Engineer: A loop methionine, with two phenylalanines close by in the sequence, marks the site on our target, an acyl carrier protein from Comamonadaceae.

The target sequence is MTDDPLIPWLRSELARLLDVPTDRIAADTQILELGLDSLAAVRLCGTISEKVGFDVDPMLVFDFPTIDEMVTHLRGLASATEPNA

The starting antibody Fv is VH: DVQLQESGPSLVKPSQTLSLTCSVTGDSISGDIWSWIRKFPGNRLEYMGYVFDDESRDYNPSLKSRISITRDTSKNQYYLDLNSVTTEDTATYYCANLFKPYWGQGTLVTVSA VL: DIVLTQSPATLSVTPGNSVSLSCRASQSISNKLHWYQQKSHESPRLLIKAASTRESGIPSRFSGSGSGTDFTLSINSVETEDFGMYFCQQYYGSPRTFGGGTKLEIK

In silico complex, binder last:
């Protein structure tokens, strides 16, 4: 999971949305504690949806509040939908 | 201490709109996710949807065209509107924050002619 | 929808004995499963997060295990206050869904 290219992409996107240096964001950082407001959370999930190619619910950041958890979940979703797509 | 309290009618006629209020005391509803869940006779629980700031999501596709979840931060309340109810909508309705977590005590709504 | 099947529907136990409650998912849900307790006329109470992490304030006699499709809630040495309904709930897929419940009752 630490090798997933989605991880550095998410770090970059969160750094941009939160206006902080990327080195303030680790894959295990609790994202909501960094001050992610509801508008930024909705925008993040929209950007993630475009990146991964399927709809992602804003509840994602509450269920999976770190980059590691989000990436693990997103990859699981992609895997689960492929056999019947 | 945080408390969630459901309020609204206990009896609604078929085809009407079921409207419930969740009053939250002890914490602000701003910047957080607030959900509605219902429990049918026979103990089946159903997640209905949530509101997050001014964005509501009708998460359960079985309800998609009939449900609206809204909020009023000045009253520290959020709301469920379920349109065109039938007797199958008879349930105990809970407001909740699933992440803190907080749950209301629930209110039984019966849909009957 | 991801279906959660709980078994048994009813479990009768003498206080002091240990029990296990089963929850089976219709597809892999990783560890994305919570366990709730609900007593009559009360709201649900979160017991176990993410299959195995006990919520703060929950007695250590409650434990959870499993991942993928098969999950277990274990209660060591059941106490009289433990009787009631137990529900599993998944948050892996949308919509989040609940199991049908297991009623734990005094034998």
């Amino acid at each position: 999971m630490t090798d997933d290219p989605l991880i550095p992409w998410l770090r970059s996107e969160l750094a941009r949305l939160l206006d902080v240096p990327t080195d303030r964001i680790a894959a295990d950082t609790q994202i909501l504690e960094l001050g992610l407001d509801s508008l930024a959370a909705v925008r993040l999930c929209g950007t993630i949806s475009e990146k991964v190619g399927f709809d992602v619910d804003p509840m994602l950041v509450f269920d999976f509040p770190t980059i590691d958890e989000m990436v693990t979940h997103l990859r699981g979703l992609a895997s689960a939908t492929e056999p019947n797509a | 201490d945080v408390q969630l309290q459901e309020s609204g009618p206990s009896l609604v006629k078929p085809s009407q709109t079921l409207s419930l209020t969740c009053s939250v005391t002890g914490d602000s509803i701003s910047g957080d996710i607030w959900s509605w869940i219902r429990k049918f006779p026979g103990n089946r629980l159903e997640y209905m949807g949530y509101v997050f700031d001014d964005e509501s999501r009708d998460y359960n596709p079985s309800l998609k065209s009939r449900i609206s979840i809204t909020r009023d931060t000045s009253k520290n309340q959020y709301y469920l509107d379920l349109n065109s109810v039938t007797t199958e909508d008879t349930a105990t309705y809970y407001c909740a924050n699933l992440f803190k977590p907080y749950w209301g005590q629930g209110t039984l709504v019966t849909v009957s002619a | 929808d991801i279906v959660l099947t709980q078994s048994p529907a009813t479990l009768s136990v003498t206080p002091g004995n240990s029990v296990s409650l089963s929850c089976r998912a219709s597809q892999s849900i990783s560890n994305k499963l919570h366990w709730y307790q609900q007593k009559s006329h009360e709201s649900p109470r979160l017991l176990i997060k993410a299959a195995s992490t006990r919520e703060s304030g929950i007695p250590s006699r409650f434990s959870g295990s499993g991942s993928g499709t098969d999950f277990t809630l274990s209660i060591n040495s059941v106490e009289t206050e433990d009787f009631g309904m137990y529900f599993c709930q998944q948050y892996y897929g949308s919509p989040r869904t609940f199991g049908g419940g297991t009623k734990l009752e005094i034998k």

How do they meet?

Analyst: Every structure and outcome here is computed, not measured. HC and LC mark the antibody's heavy and light chains, and residues without either label are the target's. Numbering is sequential along each chain, not by an antibody scheme.

The methionine, M59, lies against HC I33, HC Y50 and HC F99. HC F52 covers S38, A41, V42 and F62, while LC K32 and LC Y91 meet F64, and LC R96 forms a salt bridge with D63.

Engineer: What does HC I33F, in CDR-H1, do?

Analyst: It ranks higher and becomes the parent, the design that subsequent variants are built on and compared with. Isoleucine touches M59 and F62; phenylalanine also reaches V42 and P58, probably filling this hydrophobic patch better.

The pose shifts too. LC K32 gains a hydrogen bond to the D63 backbone and a salt bridge with E69. LC Y92 takes over from LC Y91 against F64 but loses its backbone hydrogen bond to H73, and HC F99 leaves D63.

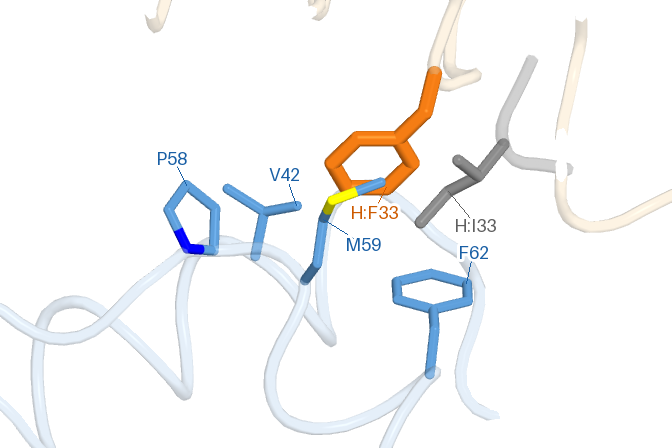
HC I33F is shown with target V42, P58, M59 and F62, with the old side chain gray, the new one orange and target residues blue. Each close-up shows one of several predicted models, with close polar atoms joined by dashes; the text follows the consensus of the predictions, so the two can differ.

Engineer: And LC R96Y, in CDR-L3?

Analyst: That ranks far lower. Arginine rests against M59 and pairs with the negative charge of D63. The variant yields no reliable pose, but a neutral tyrosine cannot make that salt bridge, which is the likely cost.

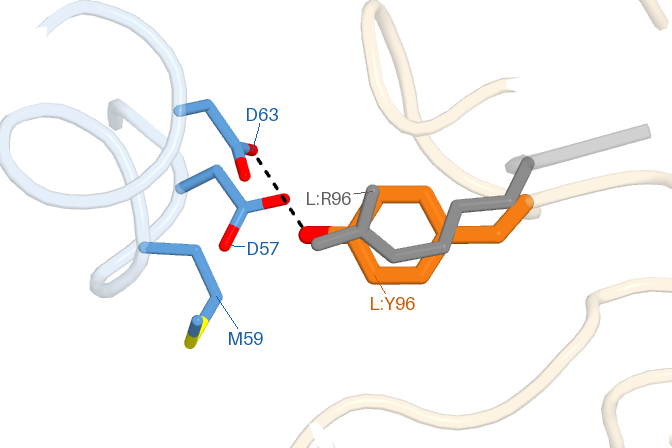
LC R96Y is shown with target D57, M59 and D63.

Engineer: What about HC Y50F + LC Y91R, in CDR-H2 and CDR-L3?

Analyst: The pair is expected to reduce affinity. Removing the HC Y50 hydroxyl removes a hydrogen bond to D57, though the ring lies against P58 and M59. LC R91 touches D63, as the tyrosine does. LC R96 gains a salt bridge with D57 and HC F99 regains D63, apparently without compensating. Neither replacement can be blamed alone.

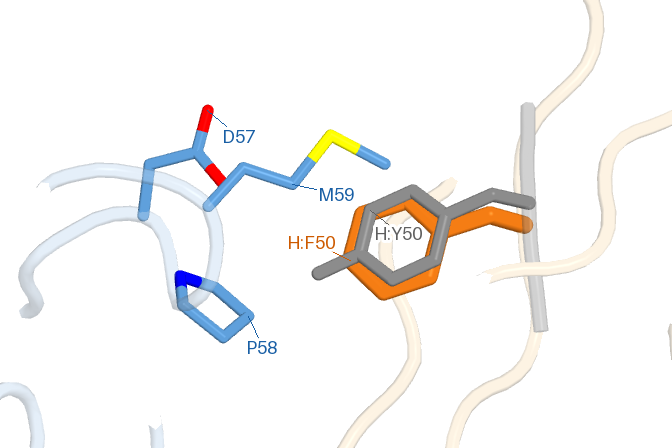
HC Y50F appears beside target D57, P58 and M59.

Engineer: How does LC K32L, in CDR-L1, fare?

Analyst: It ranks far below the parent. Lysine lies along F64 while bonding to E69 and the D63 backbone. Leucine can supply neither polar interaction, which may be why no dependable pose emerges.

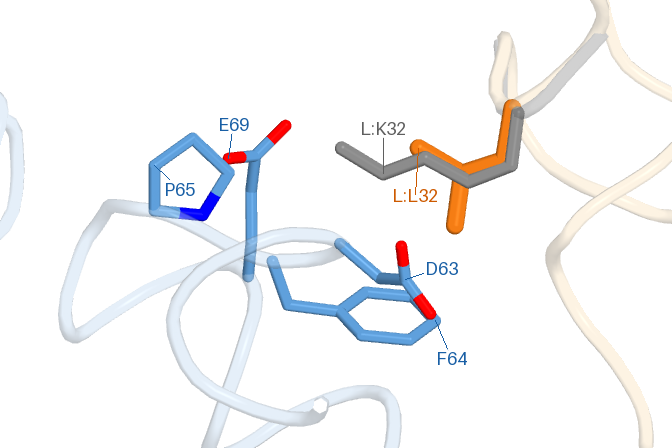
LC K32L is laid onto the parent's pose, near target D63, F64, P65 and E69.

Engineer: And LC Y92V, in CDR-L3?

Analyst: This variant ranks lower. Tyrosine spans F64 and H73, whereas valine keeps only F64, presumably for lack of reach. Across the interface, the HC G31 backbone also loses its hydrogen bond to S38.

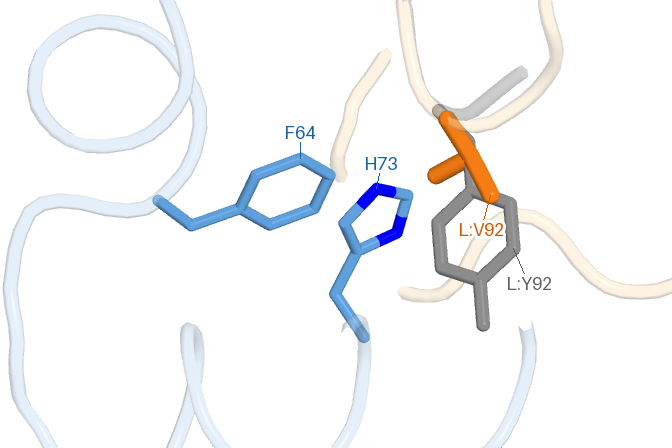
LC Y92V is shown with target F64 and H73.

Engineer: What happens next door with LC Y91I?

Analyst: Predicted affinity falls sharply. Tyrosine sits against D63, and the isoleucine variant cannot be placed with confidence. A branched side chain may fit poorly where a flat ring sits.

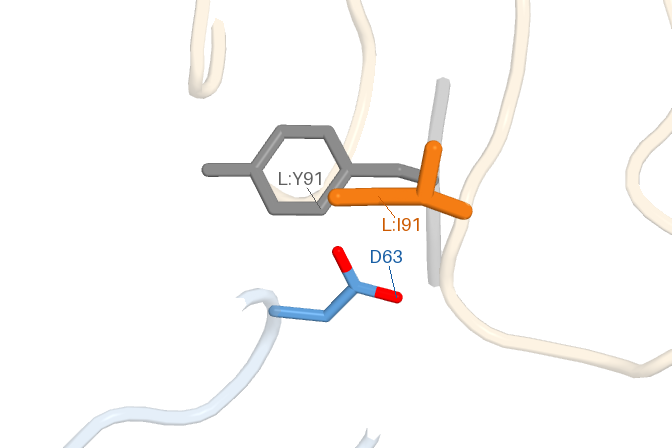
LC Y91I appears beside target D63.

Engineer: What about HC G31P, in CDR-H1?

Analyst: It ranks about the same, so the parent stays. Glycine's backbone hydrogen bond to S38 gives way to a glancing contact from proline, suggesting that this bond contributes little.

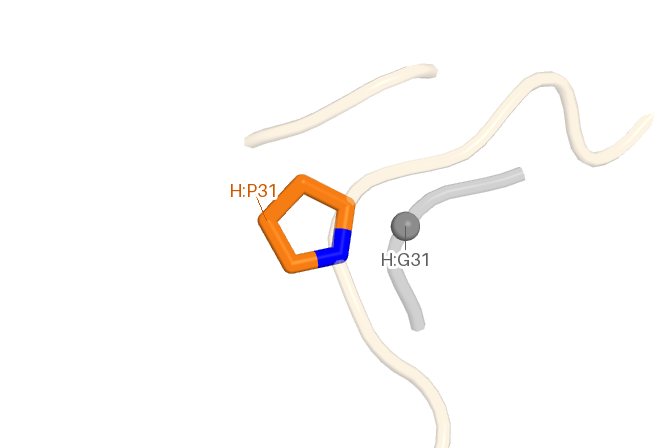
HC G31P is shown with no target residue close enough to draw.

Engineer: And HC F33K + LC Y92N?

Analyst: Together they rank far lower, with no trustworthy pose. In the parent, HC F33 nestles among V42, P58, M59 and F62, and LC Y92 covers F64 and H73. A charge in the hydrophobic patch and the loss of the tyrosine ring could both hurt, but their effects are not separated.

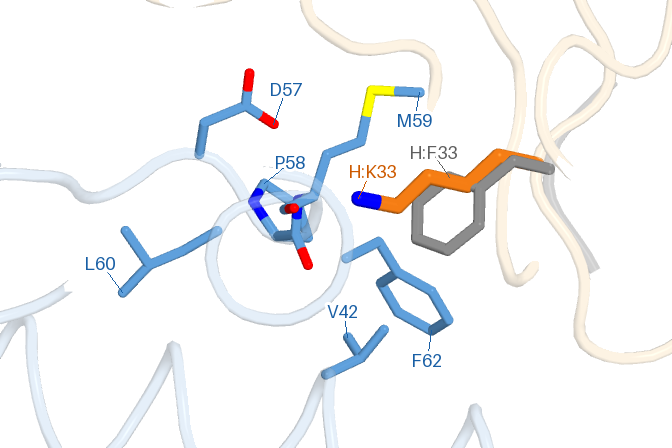
HC F33K is laid onto the parent's pose, among target V42, D57, P58, M59, L60 and F62.

Engineer: How does HC F99W, in CDR-H3, compare?

Analyst: It is expected to reduce affinity. Phenylalanine contacts M59 and F62; tryptophan keeps M59 but trades F62 for a hydrogen bond to D63. The aromatic contact seems the more valuable.

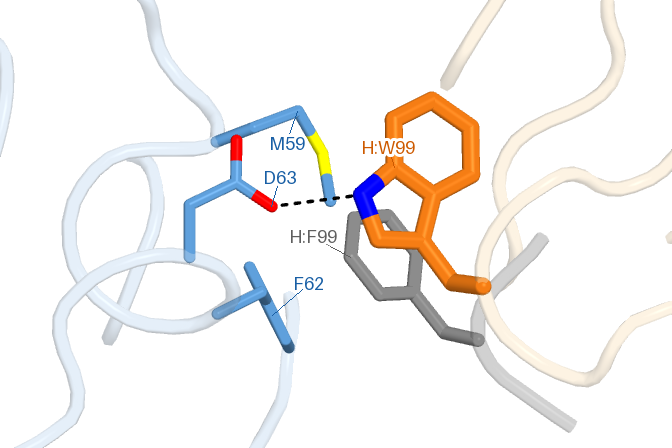
HC F99W is shown with target M59, F62 and D63.

Engineer: What does LC Y91K do?

Analyst: It ranks far lower. Lysine touches D63 just as tyrosine does, so the contacts don't explain the drop. A nearby acid evidently does not guarantee that a positive charge will help.

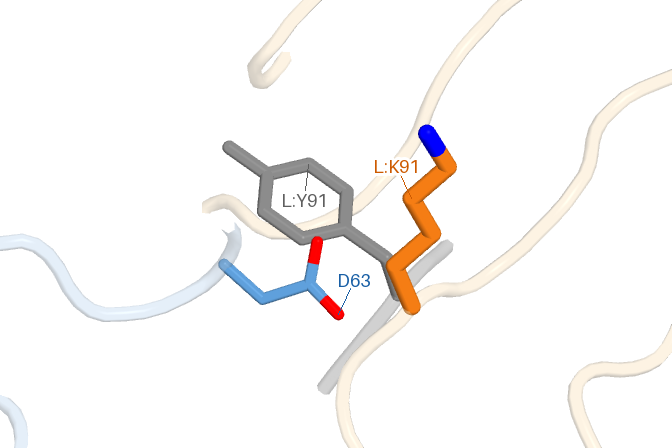
LC Y91K appears beside target D63.

Engineer: And LC Y92L?

Analyst: That ranks lower. Like valine, leucine holds F64 and loses H73, so hydrophobicity alone seems insufficient. S38 also loses its contacts with HC G31 and HC F52.

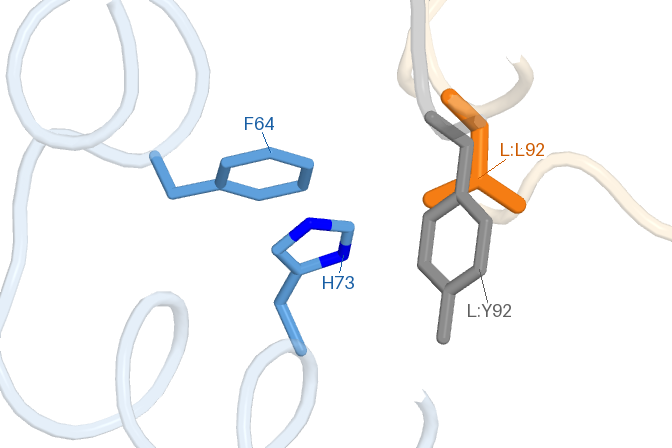
LC Y92L is shown with target F64 and H73.

Engineer: What about LC K32W?

Analyst: It is expected to reduce affinity greatly. Tryptophan touches F64 and E69 but lacks lysine's salt bridge and its hydrogen bond to the D63 backbone. LC Y92 comes away from F64 and H73, although LC Y91 gains F64 and HC F99 gains D63. Taken with leucine, this suggests that the position needs lysine's charged tip.

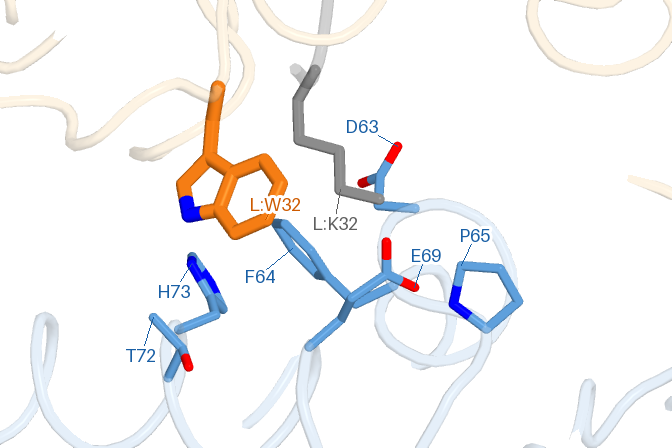
LC K32W appears among target D63, F64, P65, E69, T72 and H73.

Engineer: How does LC Y92T fare?

Analyst: It ranks below the parent. Threonine only grazes F64 and H73, and the bond from HC G31 to S38 disappears again. The smaller replacements here all appear unable to match the ring's span.

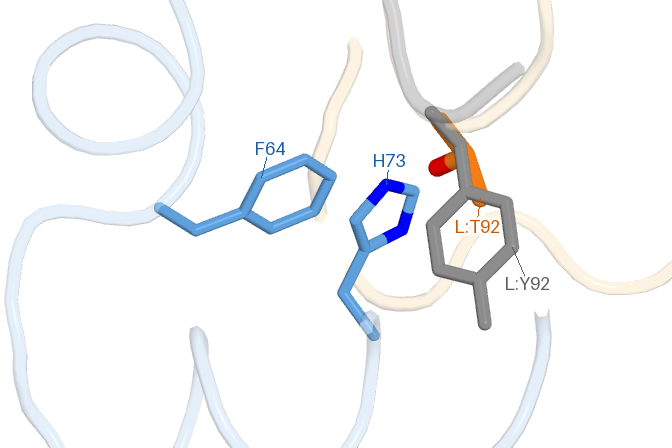
LC Y92T is shown with target F64 and H73.

Engineer: And HC D58L, in CDR-H2?

Analyst: This is expected to enhance affinity, and it joins HC I33F in the new parent. Aspartate has no lasting contact with the target, while leucine settles against D57. The benefit may come from added packing, from removing a negative charge near an acid, or both.

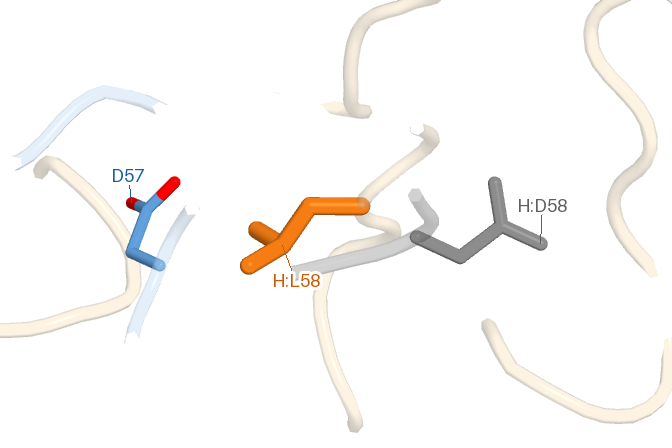
HC D58L is shown near target D57, with the earlier binder laid onto the new pose.

Engineer: What about HC Y50V + HC F99I?

Analyst: The combination ranks lower. HC V50 keeps P58 but gives up M59 and the hydrogen bond to D57. HC I99 still touches M59 and F62, and LC R96 picks up M59 and a salt bridge with D57. Smaller side chains may enclose the methionine less well, though neither replacement is isolated.

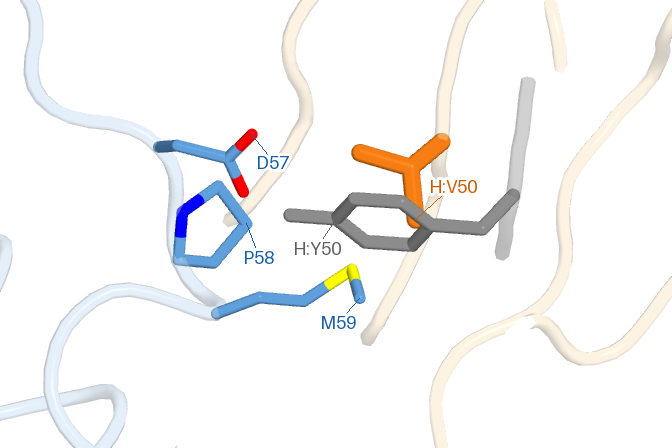
HC Y50V appears beside target D57, P58 and M59.

Engineer: What does HC S56M, in CDR-H2, do?

Analyst: It is expected to reduce affinity. Serine touches P58, and methionine reaches V42 as well, so the contacts don't account for the result. Confining a long, flexible side chain might cost more than it returns.

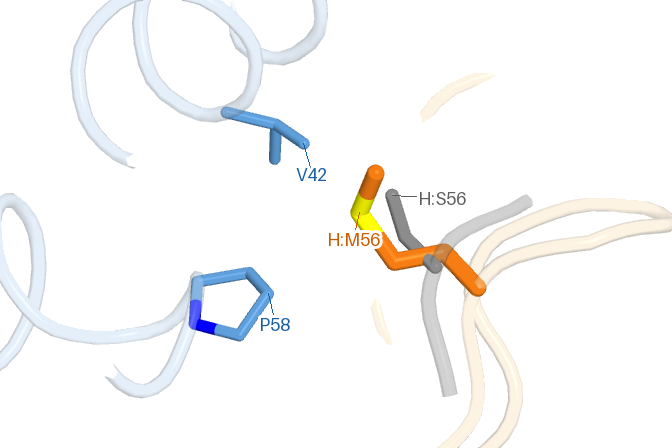
HC S56M is shown with target V42 and P58.

Engineer: And LC E55L, in CDR-L2?

Analyst: The ranking is essentially unchanged, and the replacement is not kept. Neither side chain makes sustained contact with the target, which fits that indifference.

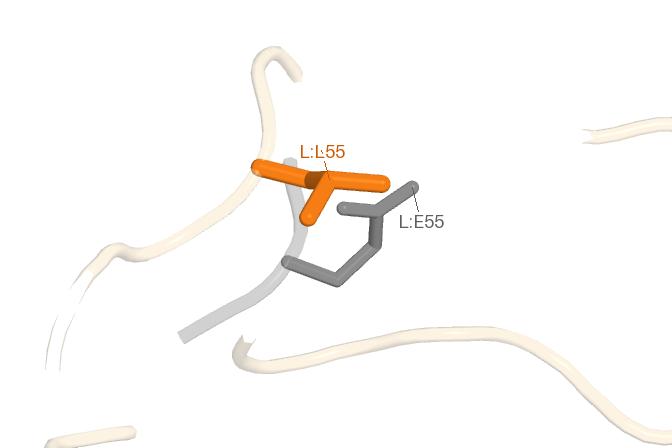
LC E55L is shown with no target residue near enough to draw.

Engineer: How does HC G31N + HC R57K, in CDR-H1 and CDR-H2, compare?

Analyst: It ranks higher, and both replacements are kept. HC N31 only brushes S38 and L39, without glycine's backbone hydrogen bond, and neither HC R57 nor HC K57 steadily touches the target. Elsewhere, HC D53 gains a salt bridge with R43. The benefit may therefore come indirectly from loop adjustment, and cannot be assigned to either replacement.

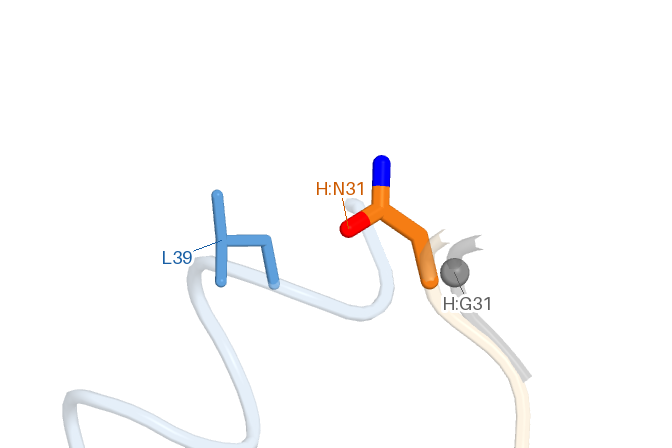
HC G31N appears beside target L39.

Engineer: Which design is best overall?

Analyst: The one carrying HC G31N + HC I33F + HC R57K + HC D58L, with the LC unchanged. It ranks far higher than the start, and its interface is predicted with confidence.

Its sequence is VH: DVQLQESGPSLVKPSQTLSLTCSVTGDSISNDFWSWIRKFPGNRLEYMGYVFDDESKLYNPSLKSRISITRDTSKNQYYLDLNSVTTEDTATYYCANLFKPYWGQGTLVTVSA VL: DIVLTQSPATLSVTPGNSVSLSCRASQSISNKLHWYQQKSHESPRLLIKAASTRESGIPSRFSGSGSGTDFTLSINSVETEDFGMYFCQQYYGSPRTFGGGTKLEIK

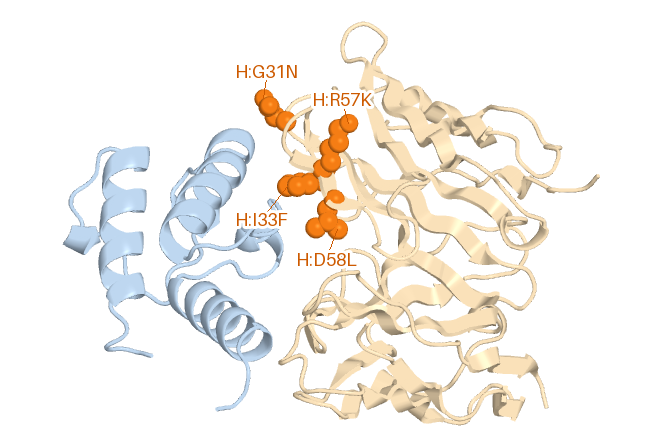
The whole final complex has the target in pale blue and the binder in pale orange, with side chains that differ from the start as orange spheres.

Engineer: So what does this target want from a binder?

Analyst: The predictions favor an aromatic core with matched charges around it. HC F33 covers V42, P58, M59 and F62, supported by HC F99 on M59 and F62, and HC F52 on S38, L39 and V42. HC Y50 adds a ring against P58 and M59 and a hydrogen bond to D57. Nearby, leucine is preferred to aspartate at HC position 58, and serine to methionine at HC position 56.

Around that core, LC K32 pairs with E69 and bonds to the D63 backbone, LC R96 pairs with D63, and HC D53 with R43. LC Y91 rests against D63, and LC Y92 spans F64 and H73.

The predictions argue against exchanging LC K32 or LC R96 for neutral side chains, replacing either of those LC tyrosines with a nonaromatic residue, or enlarging HC F99 to tryptophan. Less certainly, they also disfavor putting a charge into the hydrophobic patch around M59.